Interviewer: Our target is a DUF2293 domain-containing protein from an unclassified Bartonella, possibly just one domain of it: MTTKRNETHSKILTKLFPAIPFIDAEAIKEAVTAKHLRKFPPSIAIWLAAIAYIRHSYTDYDQLRDDGYDRDSALHFVRDSINETLTIWRSSRYLEDDEEQQLI

The starting binder is a nanobody, numbered sequentially along its chain: QVQLQESGGGLVQAGGSLRLSCAASGRTYDTDIMGWFRQAPGKEREFVAAVDFNTGYKYNADSVKGRFTISRDNAKNTVSLQMNSLKPEDTAVYYCAAFVHDDDSGDDTDYWGQGTQVTVSS

Predicted structure:
């Protein structure tokens, strides 16, 4: 069971982020095993884990929160940084403007 | 500590519409995702739709895509599920869920409502 889901996660991750570094891919594959993410379809779980990972690893989000910014403000400031990482990974998907919510 | 209260369930004829609402109260500031899951008799609970508060993304299960729309109401403590073109196979108990990450402890916690019955007759 877990091997089949892990294989599915790996296929989805590679397809979604063709240029993702090995270290980042391994971190996301670990993060996606979180109990709450197992309740979601695998493609959604991978996206959720990837965005959270980028937010904490490749942006100033945590520093902004430590500096007293609330979540909405910190997210506003780092949206472009998240999209820069997605571009480097050659992602087929990006974060959109708050006024246009995306559907998967 | 998040409390969830669903409303809007009921009996409806096939092709009809229902709107479910979920009011969240308590410590809602750290909620990452809110959404809807459903469970039909003899089946496992399955994902229906969600909104990710960290990105604004909305997600739908393939089986409801184009028919169900999740939204966050103006009050921001309420999520709603507009269900159109209902089919008998949509009959289930619908559960609101909230997924919370506690930055202090690093723990992830999910909260669930008690469920609301949706019955679609042919």
């Amino acid at each position: 069971m877990t091997t089949k889901r892990n294989e599915t996660h790996s296929k989805i991750l590679t397809k979604l982020f063709p240029a993702i570094p090995f270290i980042d891919a391994e971190a996301i594959k670990e993060a996606v095993t979180a109990k709450h993410l197992r309740k979601f379809p695998p493609s959604i779980a991978i996206w959720l884990a990837a965005i959270a990972y980028i937010r904490h690893s490749y942006t100033d989000y945590d520093q902004l929160r430590d500096d007293g910014y609330d979540r909405d403000s910190a997210l506003h400031f780092v949206r472009d940084s998240i999209n820069e990482t997605l571009t480097i990974w050659r992602s087929s998907r990006y974060l959109e403007d708050d006024e246009e919510q995306q559907l998967i | 500590q998040v409390q969830l209260q669903e409303s809007g369930g009921g009996l409806v004829q096939a092709g009809g519409s229902l709107r479910l609402s979920c009011a969240a109260s308590g410590r809602t500031y750290d909620t990452d995702i809110m959404g809807w899951f459903r469970q039909a008799p003899g089946k496992e609970r399955e994902f229906v739709a969600a909104v990710d508060f960290n990105t604004g993304y909305k997600y739908n299960a393939d089986s409801v895509k184009g028919r169900f729309t999740i939204s966050r109401d103006n009050a921001k403590n309420t999520v709603s599920l507009q269900m159109n073109s209902l089919k008998p196979e949509d009959t289930a108990v619908y559960y609101c869920a909230a997924f919370v990450h506690d930055d202090d402890s690093g723990d992830d916690t999910d909260y669930w409502g008690q469920g609301t019955q949706v019955t679609v007759s042919s």

How does it sit?

Designer: The binder's I33, F37, F47 and Y59 cover a hydrophobic patch formed by the target's F40, P41, I44, W47 and L48. CDR2 reaches toward target L75 and L95, while binder D32, D103 and D110 pair with target R71, R65 and K39, respectively. All structures and binding outcomes here are computed, with none measured experimentally.

Interviewer: The first mutant is D32Y, in CDR1, where the aspartate forms a salt bridge with target R71. What happens?

Designer: It is predicted to be harmful. The tyrosine finds no stable partner and the binder shifts, probably because a neutral ring cannot replace the charge pairing.

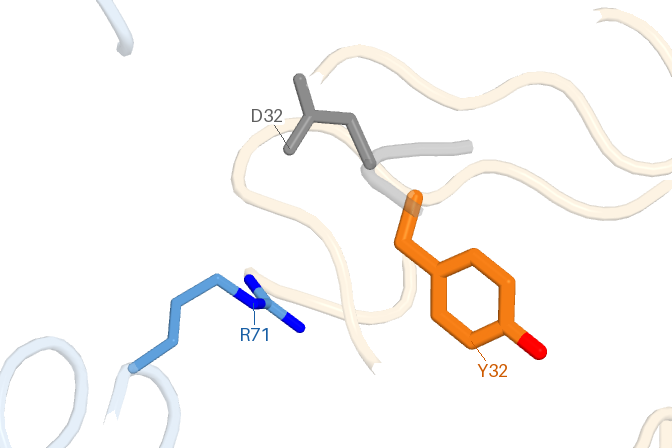
D32Y beside target R71, with the old side chain gray, the new one orange and target residues blue. Throughout, dashed lines are the polar contacts of just the one model drawn; the text counts only contacts that most of the models share.

Interviewer: What about Y29P with A50F? In CDR1, Y29 hydrogen-bonds through its backbone to target R71; in CDR2, A50 grazes target F40.

Designer: The pair is predicted to be harmful. F50 packs against target F40, I44 and L48, but P29 loses the hydrogen bond. Proline may distort the loop, or phenylalanine may crowd the patch; their effects cannot be separated.

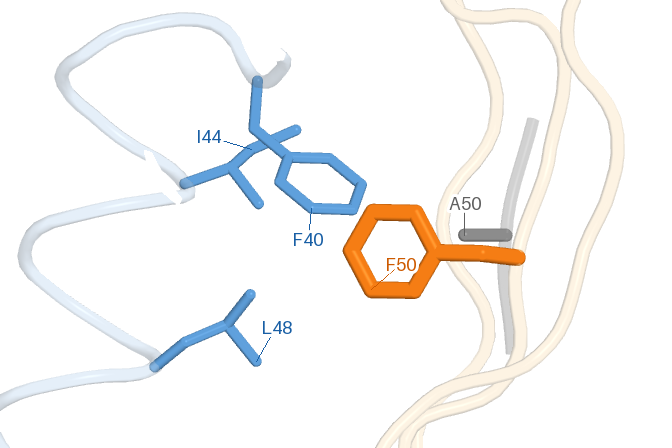
A50F with target F40, I44 and L48.

Interviewer: T31 in CDR1 also has a backbone hydrogen bond to target R71. How does T31I fare?

Designer: The prediction is harmless, with no real change. Isoleucine keeps the bond, which needs no particular side chain.

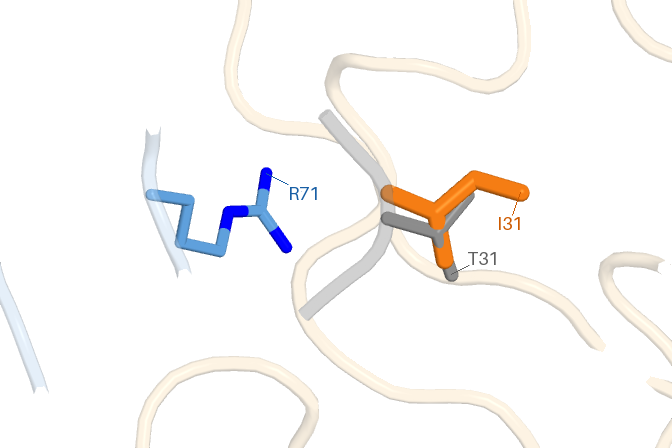
T31I near target R71.

Interviewer: Y57 in CDR2 rests against target W47, L95, Q102 and I104 and hydrogen-bonds to the target's Y94 backbone. What does Y57Q do?

Designer: It is predicted to be helpful, and this becomes the working design. Glutamine still touches target L95 and hydrogen-bonds to target Q101 and the E96 backbone. Binder T55 also gains a backbone bond to target R79. A slimmer, flexible amide may fit this partly polar loop better.

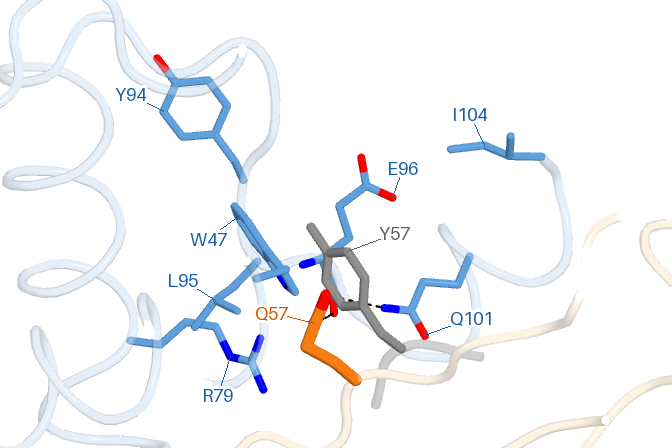
Y57Q among target W47, Y94, L95, E96 and Q101.

Interviewer: Next is F53S with F99L. F53 in CDR2 brushes target R71, and F99 in CDR3 lies against target H36, K39 and F40.

Designer: Together they are predicted to be harmful. S53 has no lasting contact, and L99 keeps target K39 and F40 but loses H36. Either substitution could be responsible.

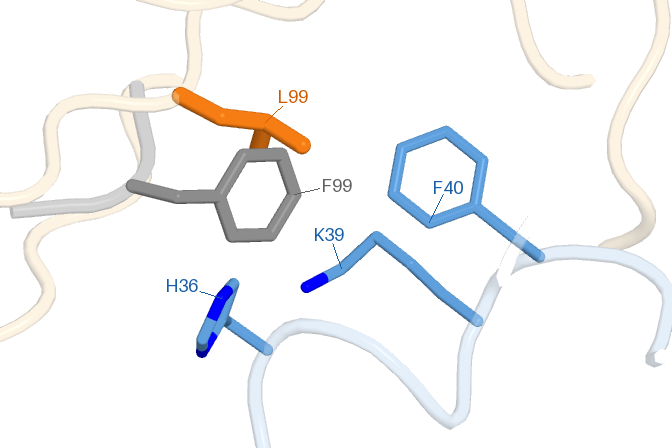
F99L with target H36, K39 and F40.

Interviewer: And replacing the same two phenylalanines through F53R and F99P?

Designer: That is also predicted to be harmful. R53 finds no steady partner, P99 retains target H36 and F40 without K39, and the binder moves. Both mutants remove F53, which might support its loop, but neither tests it alone.

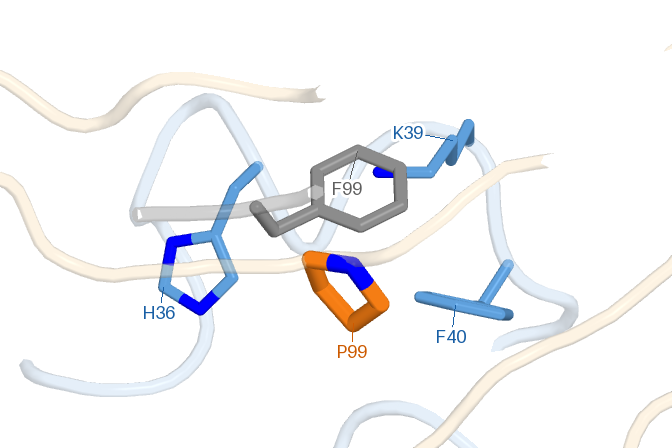
F99P with target H36, K39 and F40.

Interviewer: In CDR2, N54 touches target R55 and hydrogen-bonds to target Y61, while K58 skims target R93, Q101 and Q102. What of N54D with K58R?

Designer: This mutant is predicted to be harmful. D54 adds salt bridges to target R55 and R71, yet R58 has no stable contact, and binder Q57 loses its bond to target Q101. New charge pairs may not repay the cost of shedding water, though the cause is unresolved.

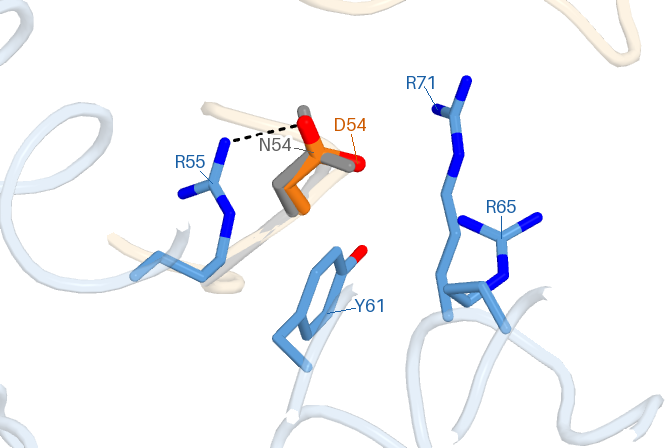
N54D among target R55, Y61, R65 and R71.

Interviewer: Now Y29R with F99Y. Y29 only grazes target R71 at this stage, and F99 still meets target H36, K39 and F40.

Designer: They are predicted to be harmless, with no gain. R29 makes a backbone bond to target R71, while Y99 keeps only H36. Either those contacts matter little or the effects cancel.

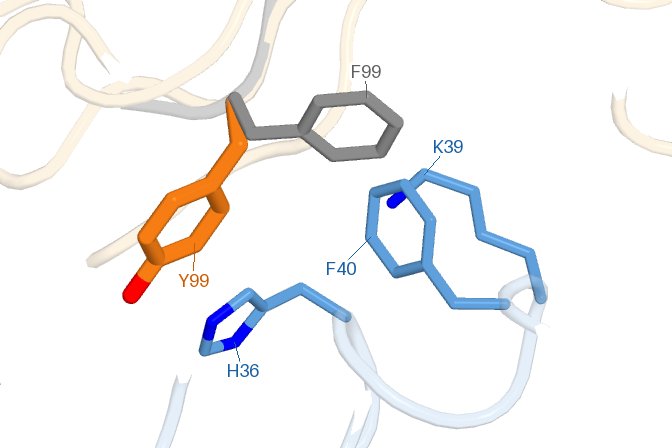
F99Y with target H36, K39 and F40.

Interviewer: Back at T31, with its backbone bond to target R71, how does T31V do?

Designer: Valine is predicted to be harmless but brings no advantage. The bond survives, again suggesting that threonine's hydroxyl is dispensable.

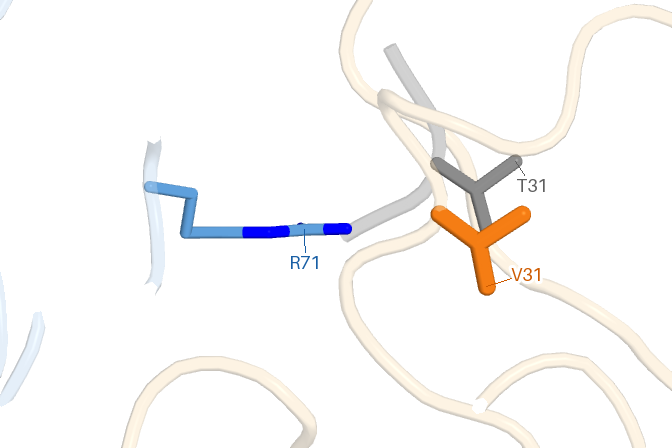
T31V near target R71.

Interviewer: T55 in CDR2 contacts target R79 through a backbone hydrogen bond. What about T55W?

Designer: Tryptophan is predicted to be helpful, and joins Q57 in the working design. It packs against target I51, L75, R79, I82 and L95, apparently filling a largely hydrophobic pocket that threonine is too small to occupy. Binder Q57 now hydrogen-bonds to target W47 and the Y94 backbone, while binder T31 lets go of target R71.

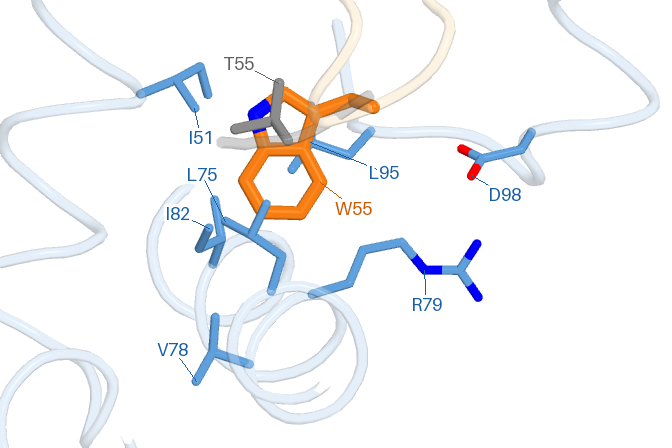
T55W among target I51, L75, R79, I82 and L95.

Interviewer: Binder K58 lightly touches target R93 and Q101. Does K58Q matter?

Designer: It is predicted to be harmless, leaving things about level. Glutamine merely brushes those residues and target Q102, so the positive charge seems unnecessary.

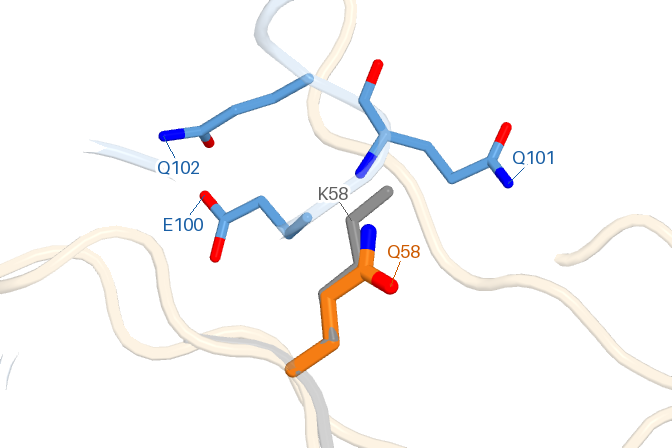
K58Q near target E100, Q101 and Q102.

Interviewer: Consider Y59N with F99Y. Y59 in CDR2 covers target I44, W47 and L48 and hydrogen-bonds to W47; F99 sits against target H36, K39 and F40.

Designer: The combination is predicted to be very harmful. N59 bonds to target R93 but keeps only I44 from the patch, and Y99 keeps only H36. Since an earlier mutant tolerates F99Y, losing the Y59 ring is the likelier cause, though it is not isolated.

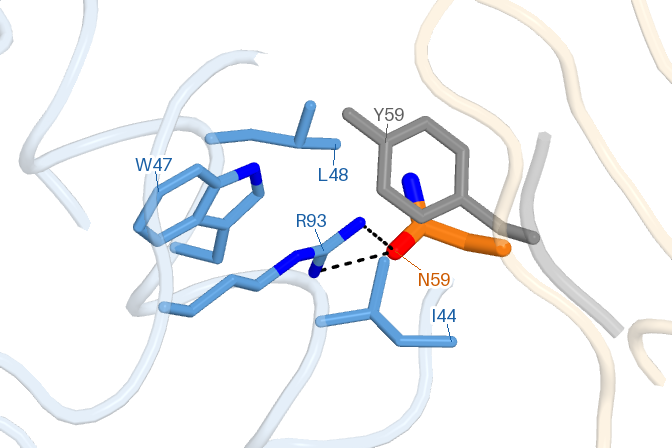
Y59N with target I44, W47, L48 and R93.

Interviewer: What about I33L with D52L? I33 in CDR1 packs against target F40 and L48, while D52 in CDR2 now has no steady contact.

Designer: They are predicted to be severely harmful. L33 loses target L48, which L52 scarcely reaches. The patch may need isoleucine's branching, or the aspartate may help shape CDR2; hydrophobicity alone is not enough.

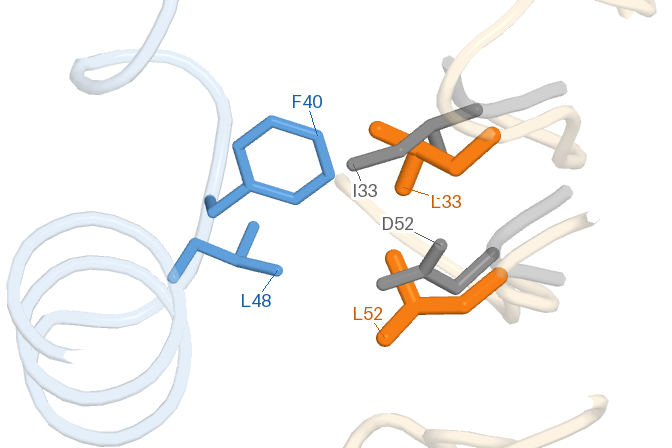
I33L and D52L beside target F40 and L48.

Interviewer: D110 in CDR3 forms a salt bridge with target K39. What follows from D110R?

Designer: The reversal is predicted to be very harmful. Arginine puts a positive charge beside that lysine, likely turning attraction into repulsion. Binder F99 also loses target K39, and binder Q57 loses hydrogen bonds.

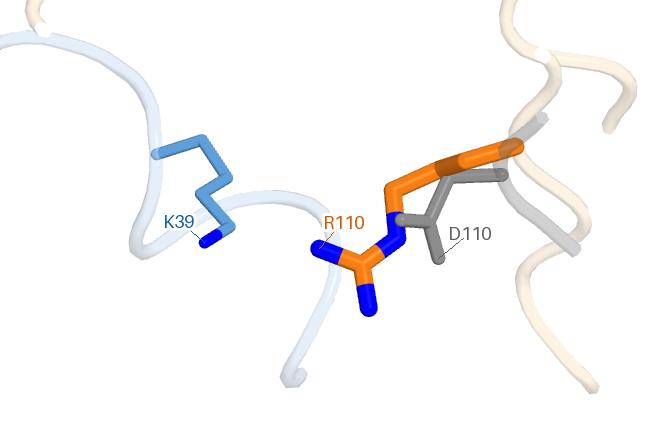
D110R beside target K39.

Interviewer: And D108S, where the CDR3 aspartate leans on target H36?

Designer: That one is predicted to be harmless, changing little. Serine still touches the histidine, so this contact appears not to need a charge.

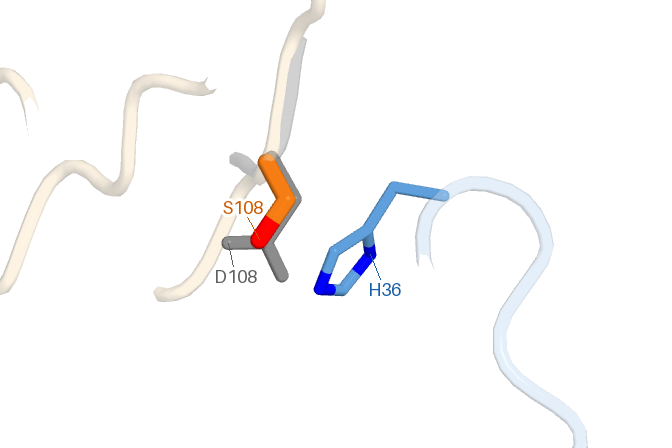
D108S beside target H36.

Interviewer: Next, T31I with K58L. T31 now has no stable contact, and K58 skims target R93 and Q101.

Designer: The pair is predicted to be helpful, so both enter the working design. I31 has no steady partner, L58 only grazes target I104, and binder Q57 gains packing against target W47. These contacts hardly explain the gain. T31I alone is neutral in the starting design, but that does not establish which substitution matters here.

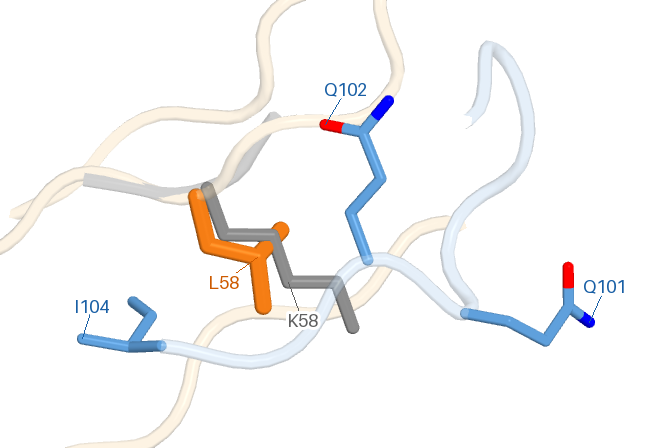
K58L near target Q101, Q102 and I104.

Interviewer: What does F99N do alone, given the ring's contacts with target H36, K39 and F40?

Designer: It is predicted to be harmless, with no clear gain. Asparagine gives up target F40 but touches H36 and hydrogen-bonds to its backbone and to K39. Polar bonds can apparently stand in for the ring's packing.

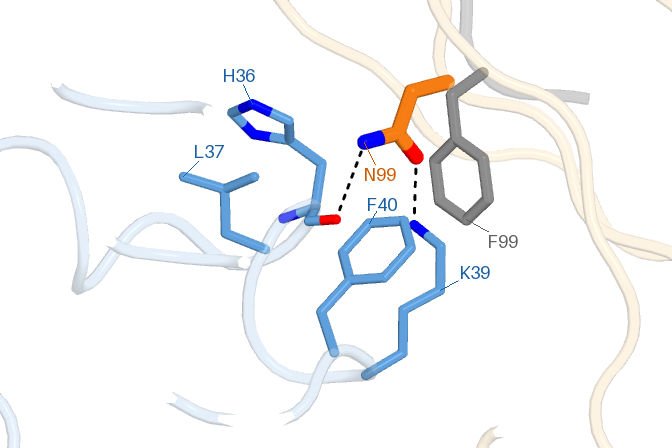
F99N with target H36, K39 and F40.

Interviewer: Binder L58 just reaches target I104. How about L58I?

Designer: The swap is predicted to be harmless and no better. Isoleucine rests against target Q101 instead, suggesting that this peripheral position needs no exact shape.

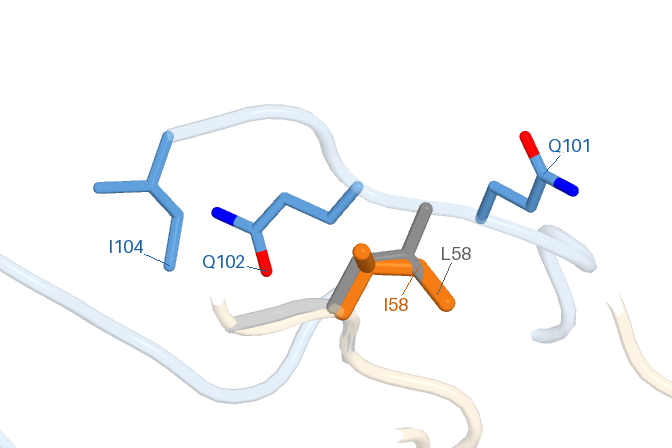
L58I near target Q101, Q102 and I104.

Interviewer: In CDR3, D103 forms salt bridges with target R65 and R71 and hydrogen-bonds to target Y61, while D108 touches target H36. What of D103R with D108Y?

Designer: Overall they are predicted to be harmless, with little net change. R103 lies near the like-charged target R65 but pairs with target D66, and Y108 still touches H36. The alternative salt bridge may offset those lost.

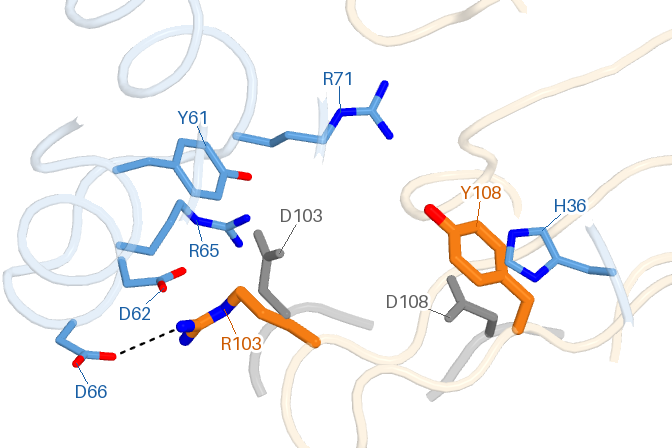
D103R and D108Y with target H36, Y61, R65, D66 and R71.

Interviewer: Which design comes out best?

Designer: The one carrying T31I, T55W, Y57Q and K58L, whose predicted binding is far better than the start's, with a confidently modelled interface: QVQLQESGGGLVQAGGSLRLSCAASGRTYDIDIMGWFRQAPGKEREFVAAVDFNWGQLYNADSVKGRFTISRDNAKNTVSLQMNSLKPEDTAVYYCAAFVHDDDSGDDTDYWGQGTQVTVSS

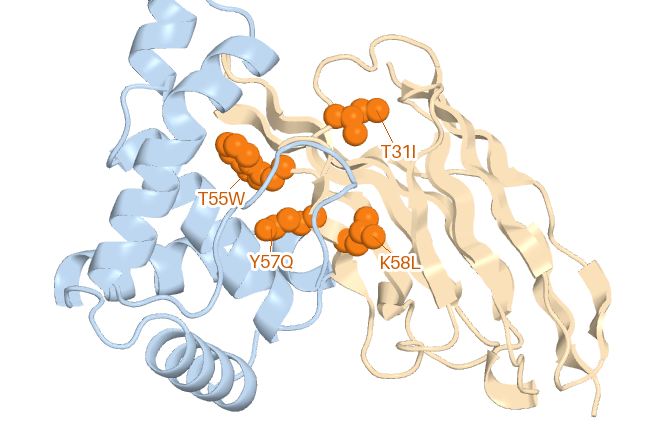
The final complex, with the target pale blue, the binder pale orange and side chains that differ from the start as orange spheres.

Interviewer: So what does this target want from a binder?

Designer: The predictions favor tryptophan at binder position 55, filling the pocket around target I51, L75, I82 and L95, and glutamine at 57, bonding to target W47 and the nearby loop. They favor keeping binder I33 and Y59 on the hydrophobic patch, though each is changed only alongside another residue. Framework F37 and F47 cover that patch too, but are untested. Acidic side chains are preferred at binder 32 and 110, opposite target R71 and K39.

Binder positions 31, 58, 99, 103 and 108 accept some variety, with I31 and L58 favored as a pair. The things to avoid are a positive charge facing target K39, loss of the D32 salt bridge and thinner coverage of target W47 and L48. Extra contacts alone do not guarantee better predicted binding.